The target is a peptidase A2 domain-containing protein from Archaea.

Target sequence: MGRIYRAVEISGNGGKEIAVAIVDTGADKTVISQTLANKIKTEMYGTFYAVCASQTMLKGRYADVVITEIRSKKQTKMPVGVSDVPFDTDDIDDDGIDVILEKNLKFNK

Starting nanobody, numbered sequentially rather than by an antibody scheme: QLQLVESGGGLVQAGGSMRLSCAASRNTVDYLMGWHRQAPGKQRELVAKIVYEYTDYADSVKGRFTISRDNTKNTVYLQMNSLKVEDTAVYYCAAFDFDRGRRYWGQGTQVTVSS

Folding the sequences together gives this model.
């Protein structure tokens, strides 16, 4: 067990979306799914690489978003990775997990 | 074990309104609650979701459907207005427990919109 989940709202240039996030103790970067990035219509730039706790390699581009932790209502504006490949979330329903939060992310509001 | 029971489905004419209810067997105040639907031959799709005061909707239902909740009754509602034949589906209530990392589903309620 041991997984930590958070309700977050991710805001981009063209929208916002409520998502289920998993806090990944091995992740150095916060990453969102391509599906979520498309819904919030954020512009992508650069190239990112990240390794998660499962040692899964994620590759993609960056996007600038605002992340709201819903329970506390605290926010942070930051670059996130937008993954080229779907997250491994098959044990979650159709909504899946669309956000991987880095373990030490601080929300400042 | 959380149980979810949907009610309120049935037959309605296009342009009509209907309200679905989802009763939970215990307190879900901190859960992500949602409605999904599955039409024959199609994949199940998210319709609406709510956690605290935050709501999101599928583009196909924005402006027509409203999700709400009454935490004193452990019940989530889906108000459906301006119904279309394309809204015909089995509607499922879902709950995600963030503390346990578990999702629960109801058995569904049929909504049929006739022309």
């Amino acid at each position: 067990m041991g997984r930590i989940y958070r309700a977050v709202e991710i805001s981009g240039n063209g929208g916002k979306e409520i998502a289920v996030a998993i806090v990944d103790t091995g992740a150095d970067k916060t990453v969102i799914s391509q599906t979520l990035a498309n819904k919030i219509k954020t512009e992508m730039y650069g190239t990112f690489y990240a390794v998660c706790a499962s040692q899964t390699m994620l590759k993609g581009r960056y996007a600038d978003v605002v992340i709201t932790e819903i329970r506390s209502k605290k926010q942070t504006k930051m670059p996130v990775g937008v993954s080229d490949v779907p997250f491994d979330t098959d044990d979650i329903d159709d909504d899946g997990i669309d956000v991987i939060l880095e373990k030490n992310l601080k929300f400042n509001k | 074990q959380l149980q979810l029971v949907e009610s309120g489905g049935g037959l309605v004419q296009a342009g009509g309104s209907m309200r679905l209810s989802c009763a939970a067997s215990r307190n879900t105040v901190d859960y992500l609650m949602g409605w999904h639907r599955q039409a024959p031959g199609k994949q199940r799709e998210l319709v609406a979701k709510i956690v605290y005061e935050y709501t999101d909707y599928a583009d196909s239902v924005k402006g027509r459907f409203t999700i709400s909740r009454d935490n004193t009754k452990n019940t989530v509602y889906l108000q459906m207005n301006s119904l279309k034949v394309e809204d015909t589906a089995v509607y499922y209530c879902a709950a995600f427990d963030f503390d346990r990392g578990r999702r629960y589903w109801g058995q569904g309620t049929q909504v049929t919109v006739s022309s």

Every structure and every change in binding described here is a computed prediction, not a measurement.

## Y52R and F96M

Introduced into the binder, Y52R and F96M give a predicted affinity that is compromised. In CDR2, Y52 lies against target I70 and R71, whereas arginine keeps only I70, perhaps repelled by R71. In CDR3, F96 spans target Y5 and V20, and methionine loses V20. Either loss could matter. The starting sequence remains the template, the best design so far.

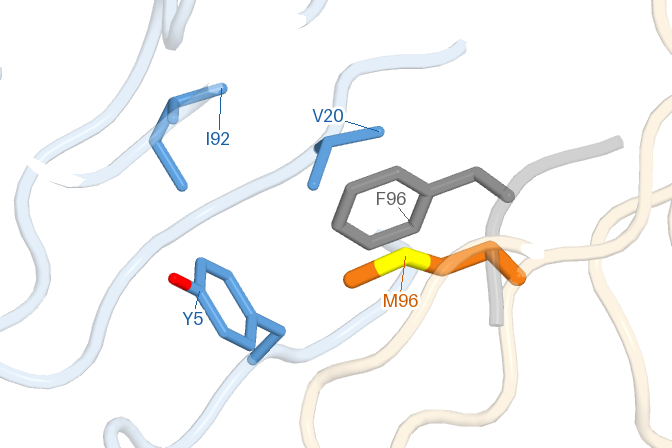
F96M beside target Y5, V20 and I92, with the old side chain gray, the new one orange and target residues blue. These views use one predicted model apiece and draw its polar contacts as dashes; the description keeps to bonds found in a majority of the models.

## D56I and R103A

From what the model says, D56I with R103A likely diminishes binding. D56, in CDR2, sits near the like charge of target E17 but hydrogen-bonds to the backbone of target I18. Isoleucine removes the charge and reaches target K16, at the price of that bond. In CDR3, alanine shortens R103, which grazes target V20, D93 and D95, leaving only a brush with D93. Neither mutation is kept.

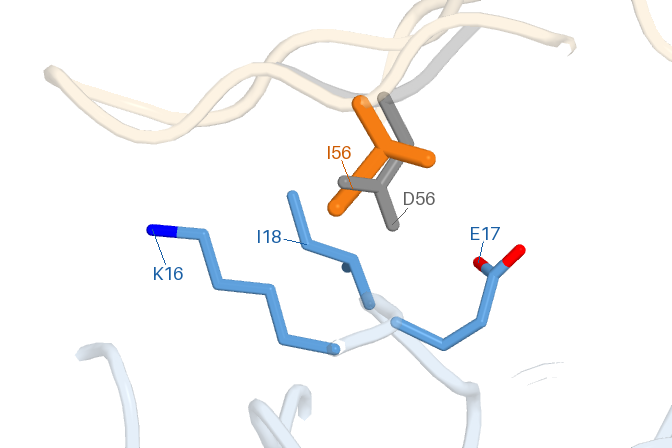
D56I with target K16, E17 and I18.

## L32P and Y52N

Computed for L32P with Y52N: much weaker binding to the target. The mutant cannot be placed reliably, so its contacts are unknown. In the template, L32 of CDR1 only skims target I18 and V20, so any harm from proline may come through distorting the binder's backbone. Asparagine also offers target I70 less hydrophobic surface than Y52 does. The template stands.

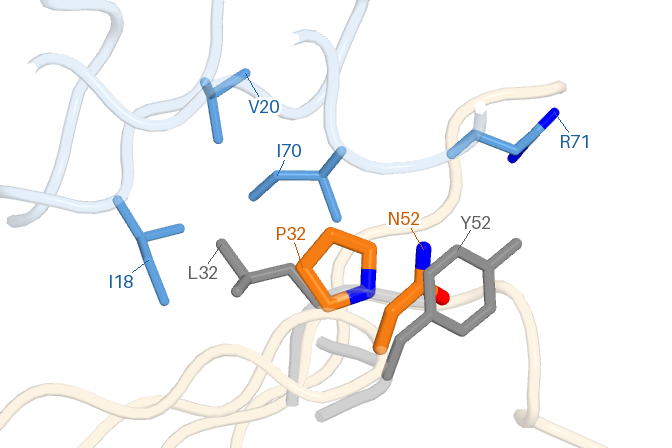
Y52N and L32P laid onto the template's pose, with target I18, V20, I70 and R71.

## G101Y and R103L

Under G101Y and R103L, the predicted affinity of this binder moves sharply downward, and no dependable complex emerges. Both CDR3 positions are peripheral in the template, G101 near target Y5 and R103 near target D93 and D95. Tyrosine may restrict a loop that needs glycine's flexibility, while leucine removes a positive charge facing an acidic patch. Both are dropped.

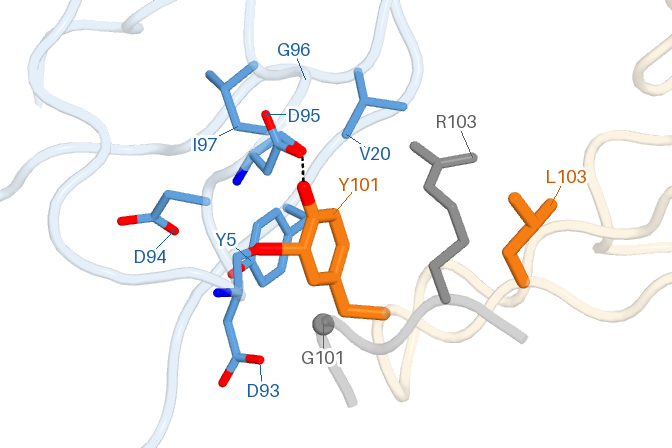
G101Y and R103L with target Y5, V20 and the stretch from D93 to I97.

## F96L and R103H

Introduced together, F96L and R103H lower the computed affinity, leaving the template unchanged. Leucine, like methionine, holds target Y5 but not V20. The binder shifts, with H103 hydrogen-bonding to the backbone of target D93 and framework W105 bonding to the same residue. Meanwhile, binder V51 pulls away from target I18 and I70, so the new bonds seem to come at the expense of hydrophobic packing.

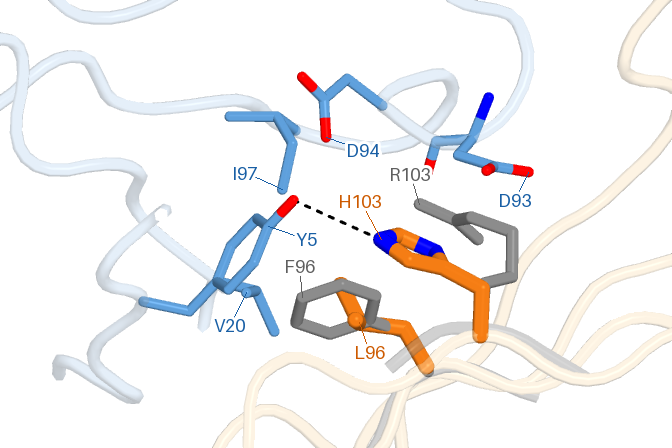
R103H and F96L near target Y5, V20 and D93, with the old binder laid onto the new pose.

## Y54V and G101Y

From what the model says, Y54V with G101Y likely diminishes binding severely. Y54, in CDR2, covers target E9, I18 and I70 in the template, a surface that valine is probably too short to span. The mutant has no trustworthy orientation to confirm this, and G101Y could equally be responsible. Neither goes forward.

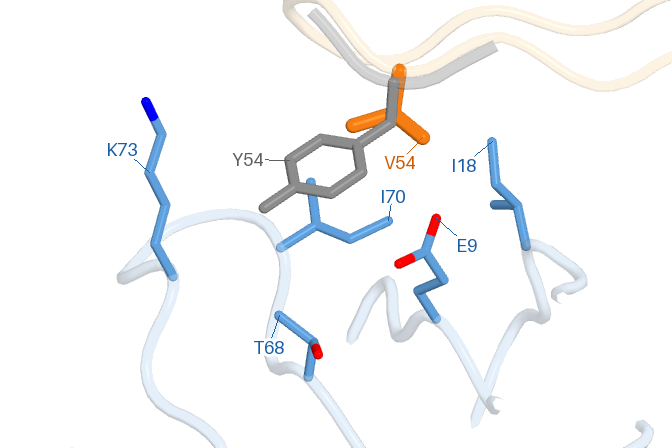
Y54V among target E9, I18, T68, I70 and K73.

## D30Y and F96L

Computed for D30Y with F96L: weaker binding, so the template stays. D30, in CDR1, lies just within reach of target R71, and tyrosine gives up that complementary charge. Leucine again removes the ring resting on target Y5 and V20. Both explanations are tentative, because the mutant's placement is uncertain.

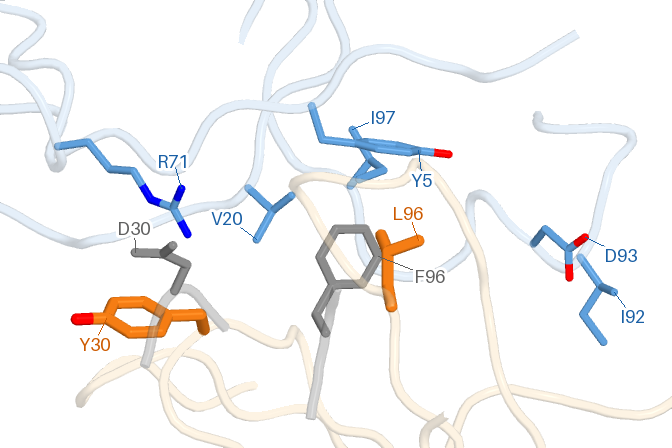
F96L and D30Y with target Y5, V20 and R71.

## Y52L and T55I

Under Y52L and T55I, the predicted affinity moves upward, and this mutant becomes the template. Leucine retains the tyrosine's contacts with target I70 and R71, while its CDR2 neighbor at 55 only grazes target I18, as before. The contacts therefore do not explain the gain. Aliphatic side chains may suit these target isoleucines, but neither mutation can be credited alone.

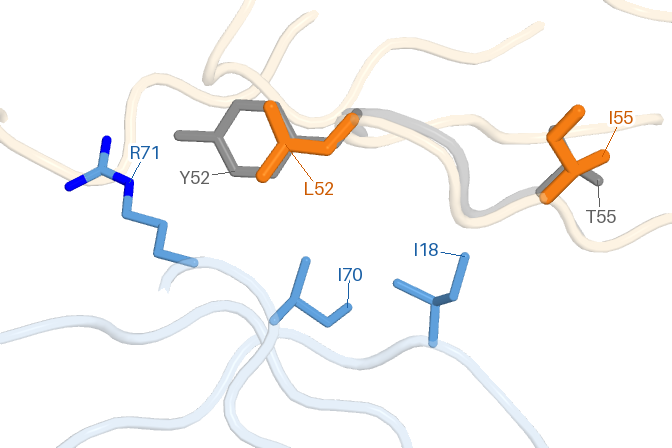
Y52L and T55I beside target I18, I70 and R71.

## F98N and Y104N

Introduced into the new template, F98N and Y104N compromise the modelled affinity and are not kept. F98, in CDR3, lies across target Y5, R6, A7 and V20, whereas asparagine scarcely reaches Y5. New contacts, including a salt bridge from binder R103 to target D94, do not compensate. Binder position 104 makes no lasting contact either way, so the missing F98 ring is the likelier cause.

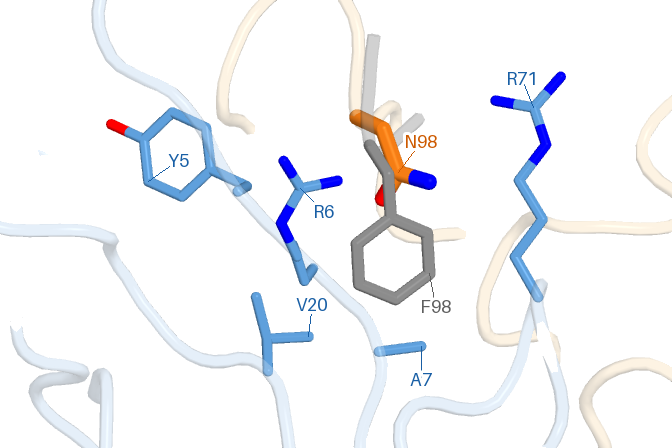
F98N with target Y5, R6, A7 and V20.

## D30Y and F96D

From what the model says, D30Y with F96D likely weakens binding greatly, leaving no reliable structure. Template D30 now rests against target R71, and tyrosine removes its charge. Aspartate at 96 puts a carboxylate where a ring meets target Y5 and V20, and burying it there would probably be costly. The template holds.

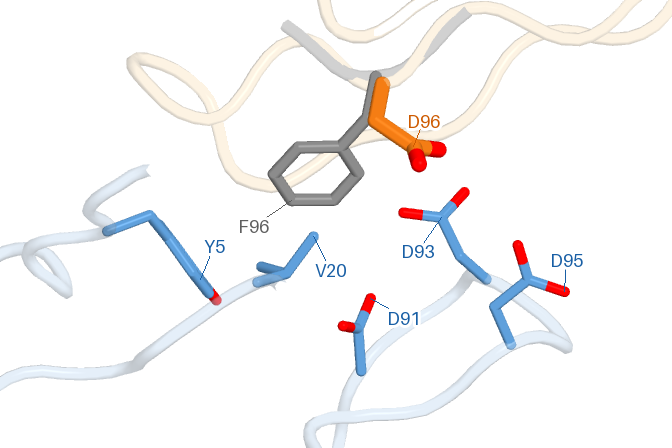
F96D laid onto the template's pose, with target Y5, V20, D91, D93 and D95.

## L32F and Y104F

Computed for L32F with Y104F: essentially unaltered binding. F32 settles against target I18, A19 and V20, a surface leucine hardly reaches, while F104 makes no steady contact. However, binder V51 trades target I18 for A7, and binder D99 loses its salt bridge to target R71. Gains and losses may cancel, and the template is retained.

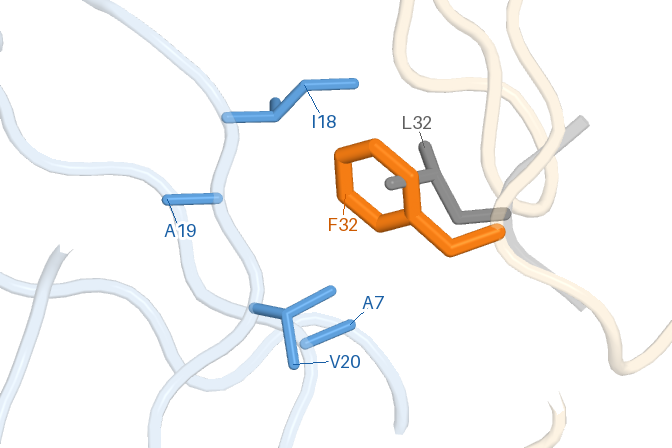
L32F with target A7, I18, A19 and V20.

## G101A and Y104H

Under G101A and Y104H, the expected affinity moves downward. Alanine meets target Y5 more fully than glycine does, H104 has no persistent partner, and the bridge from binder D99 to target R71 disappears. The previous mutant loses that bridge without a net penalty, so the contacts explain little. A subtle change in CDR3 shape is possible. Both mutations are set aside.

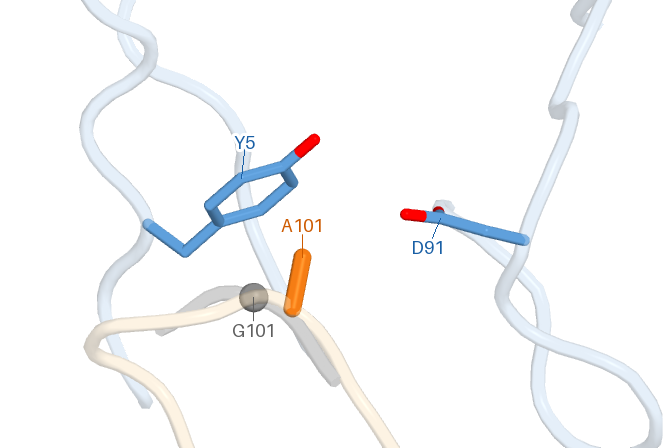
G101A near target Y5 and D91.

## F96N and G101F

Introduced into the binder, F96N and G101F give a predicted affinity that is badly compromised, with no credible pose. Asparagine puts a small polar group where F96 covers target Y5 and V20. Phenylalanine at 101 adds a ring near that site but may crowd it or strain the loop. The template is unchanged.

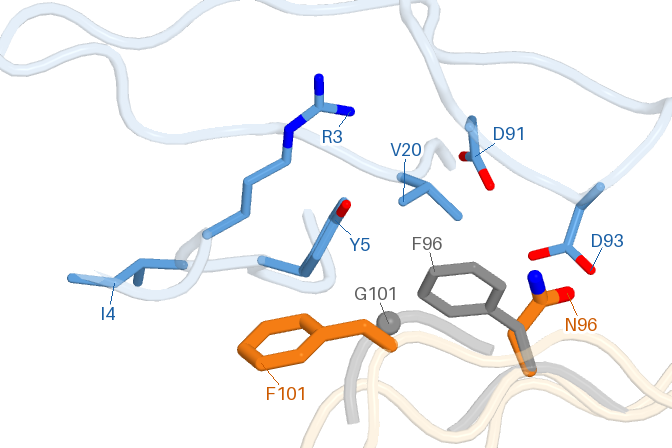
F96N and G101F laid onto the template's pose, with target R3, I4, Y5 and V20.

## D56N and D99E

From what the model says, D56N with D99E likely enhances binding, and both enter the template. D56 sits close to the acidic target residues E9 and E17. Asparagine removes that repulsion and, unlike isoleucine, keeps the hydrogen bond to the target backbone at I18, adding another at K16. In CDR3, E99 loses the salt bridge to target R71. The chemistry points toward N56, although it is not tested alone.

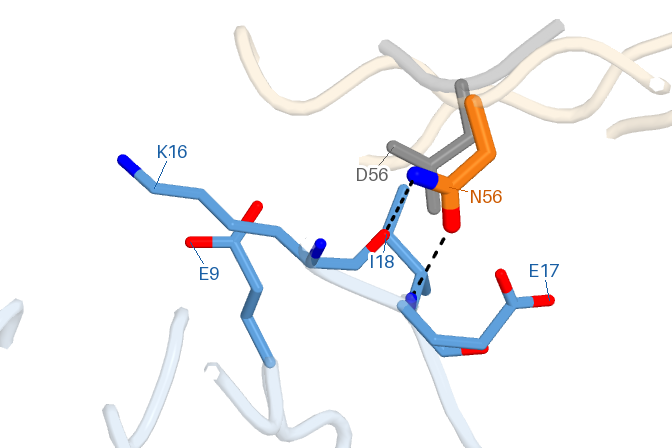
D56N with target E9, K16, E17 and I18.

## I55T and N56D

Computed for I55T with N56D: weaker binding, so I55 and N56 stay. Threonine brushes target I18 much as isoleucine does. Aspartate forfeits the bond to the backbone of target K16 and again faces the like charge of target E17, while framework H36 loses its hydrogen bond to target D95. This fits a preference for a neutral amide at 56, though position 55 may contribute.

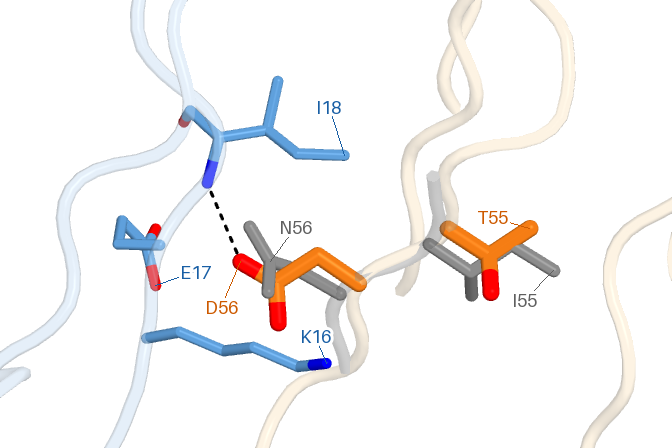
N56D and I55T beside target K16, E17 and I18.

## Y54L and F98Y

Under Y54L and F98Y, the modelled affinity moves steeply downward. L54 still reaches target E9, I18 and I70, but Y98 keeps only target A7, losing Y5, R6 and V20. Binder L52 also parts from target R71. The added hydroxyl seems poorly accommodated, though losing the ring at 54 may cost something too. Neither is retained.

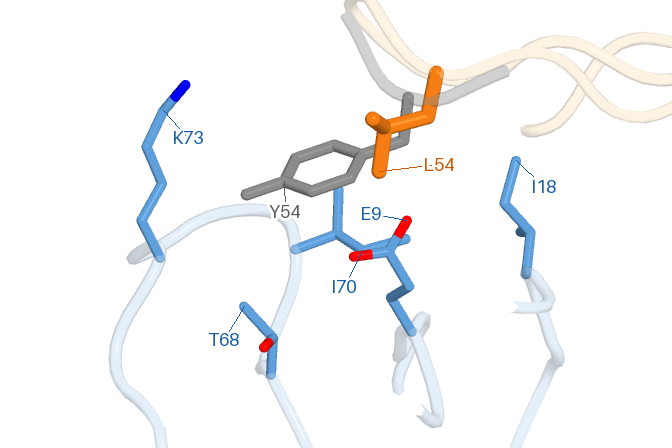
Y54L among target E9, I18, T68, I70 and K73.

## N56D and F98Y

Introduced together, N56D and F98Y give a far lower predicted affinity, and the template stands. Y98 holds target Y5, R6 and A7 this time but again misses V20, and binder L52 again loses target R71. D56 returns a negative charge beside target E9 and E17. Salt bridges from D56 to target K16 and from E99 to target R71 apparently cannot offset these changes.

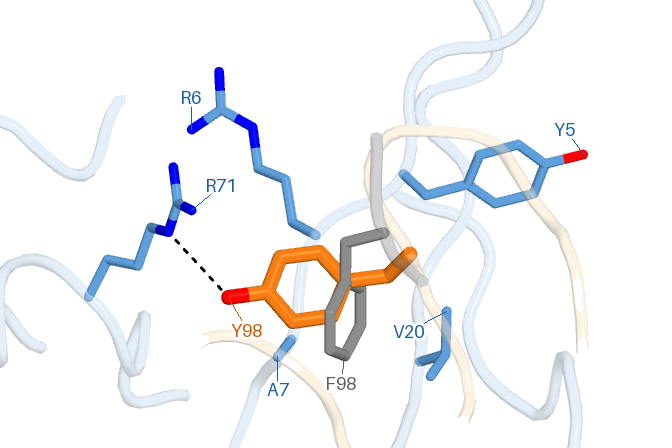
F98Y with target Y5, R6, A7, V20 and R71.

## What the target favors

The best design carries Y52L, T55I, D56N and D99E. It is predicted to bind far better than the start, with moderate confidence in the modelled interface.

Final sequence: QLQLVESGGGLVQAGGSMRLSCAASRNTVDYLMGWHRQAPGKQRELVAKIVLEYINYADSVKGRFTISRDNTKNTVYLQMNSLKVEDTAVYYCAAFDFERGRRYWGQGTQVTVSS

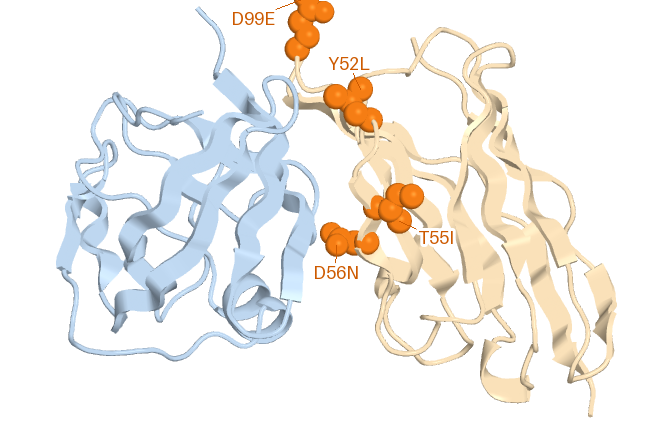
The whole final complex, with the target pale blue, the binder pale orange and side chains that differ from the start as orange spheres.

The predictions favor a hydrophobic center with polar contacts around it, although paired mutations make each positional preference an inference. In CDR3, phenylalanines at 96 and 98 cover target Y5 and V20, with F98 extending over target R6 and A7. In CDR2, V51, L52 and Y54 together cover target I18 and I70, with I55 alongside. Binder position 56 is best served by a neutral amide that bonds to the target backbone without repelling nearby glutamates.

Around this center, the model pairs complementary charges: binder K49 with target E17, binder E53 with target K73, binder D30 with target R71, and binder R103 with target D93 and D95. Framework H36 and W105 also meet that acidic loop.

The predictions argue against smaller or polar replacements for the binder's F96 and F98, including even an added hydroxyl at 98. They also disfavor mutants that shrink Y54, put aspartate or isoleucine at 56, place proline at 32, or replace D30, G101 or R103. Extra salt bridges or hydrogen bonds appear to be a poor trade when they come with looser hydrophobic packing.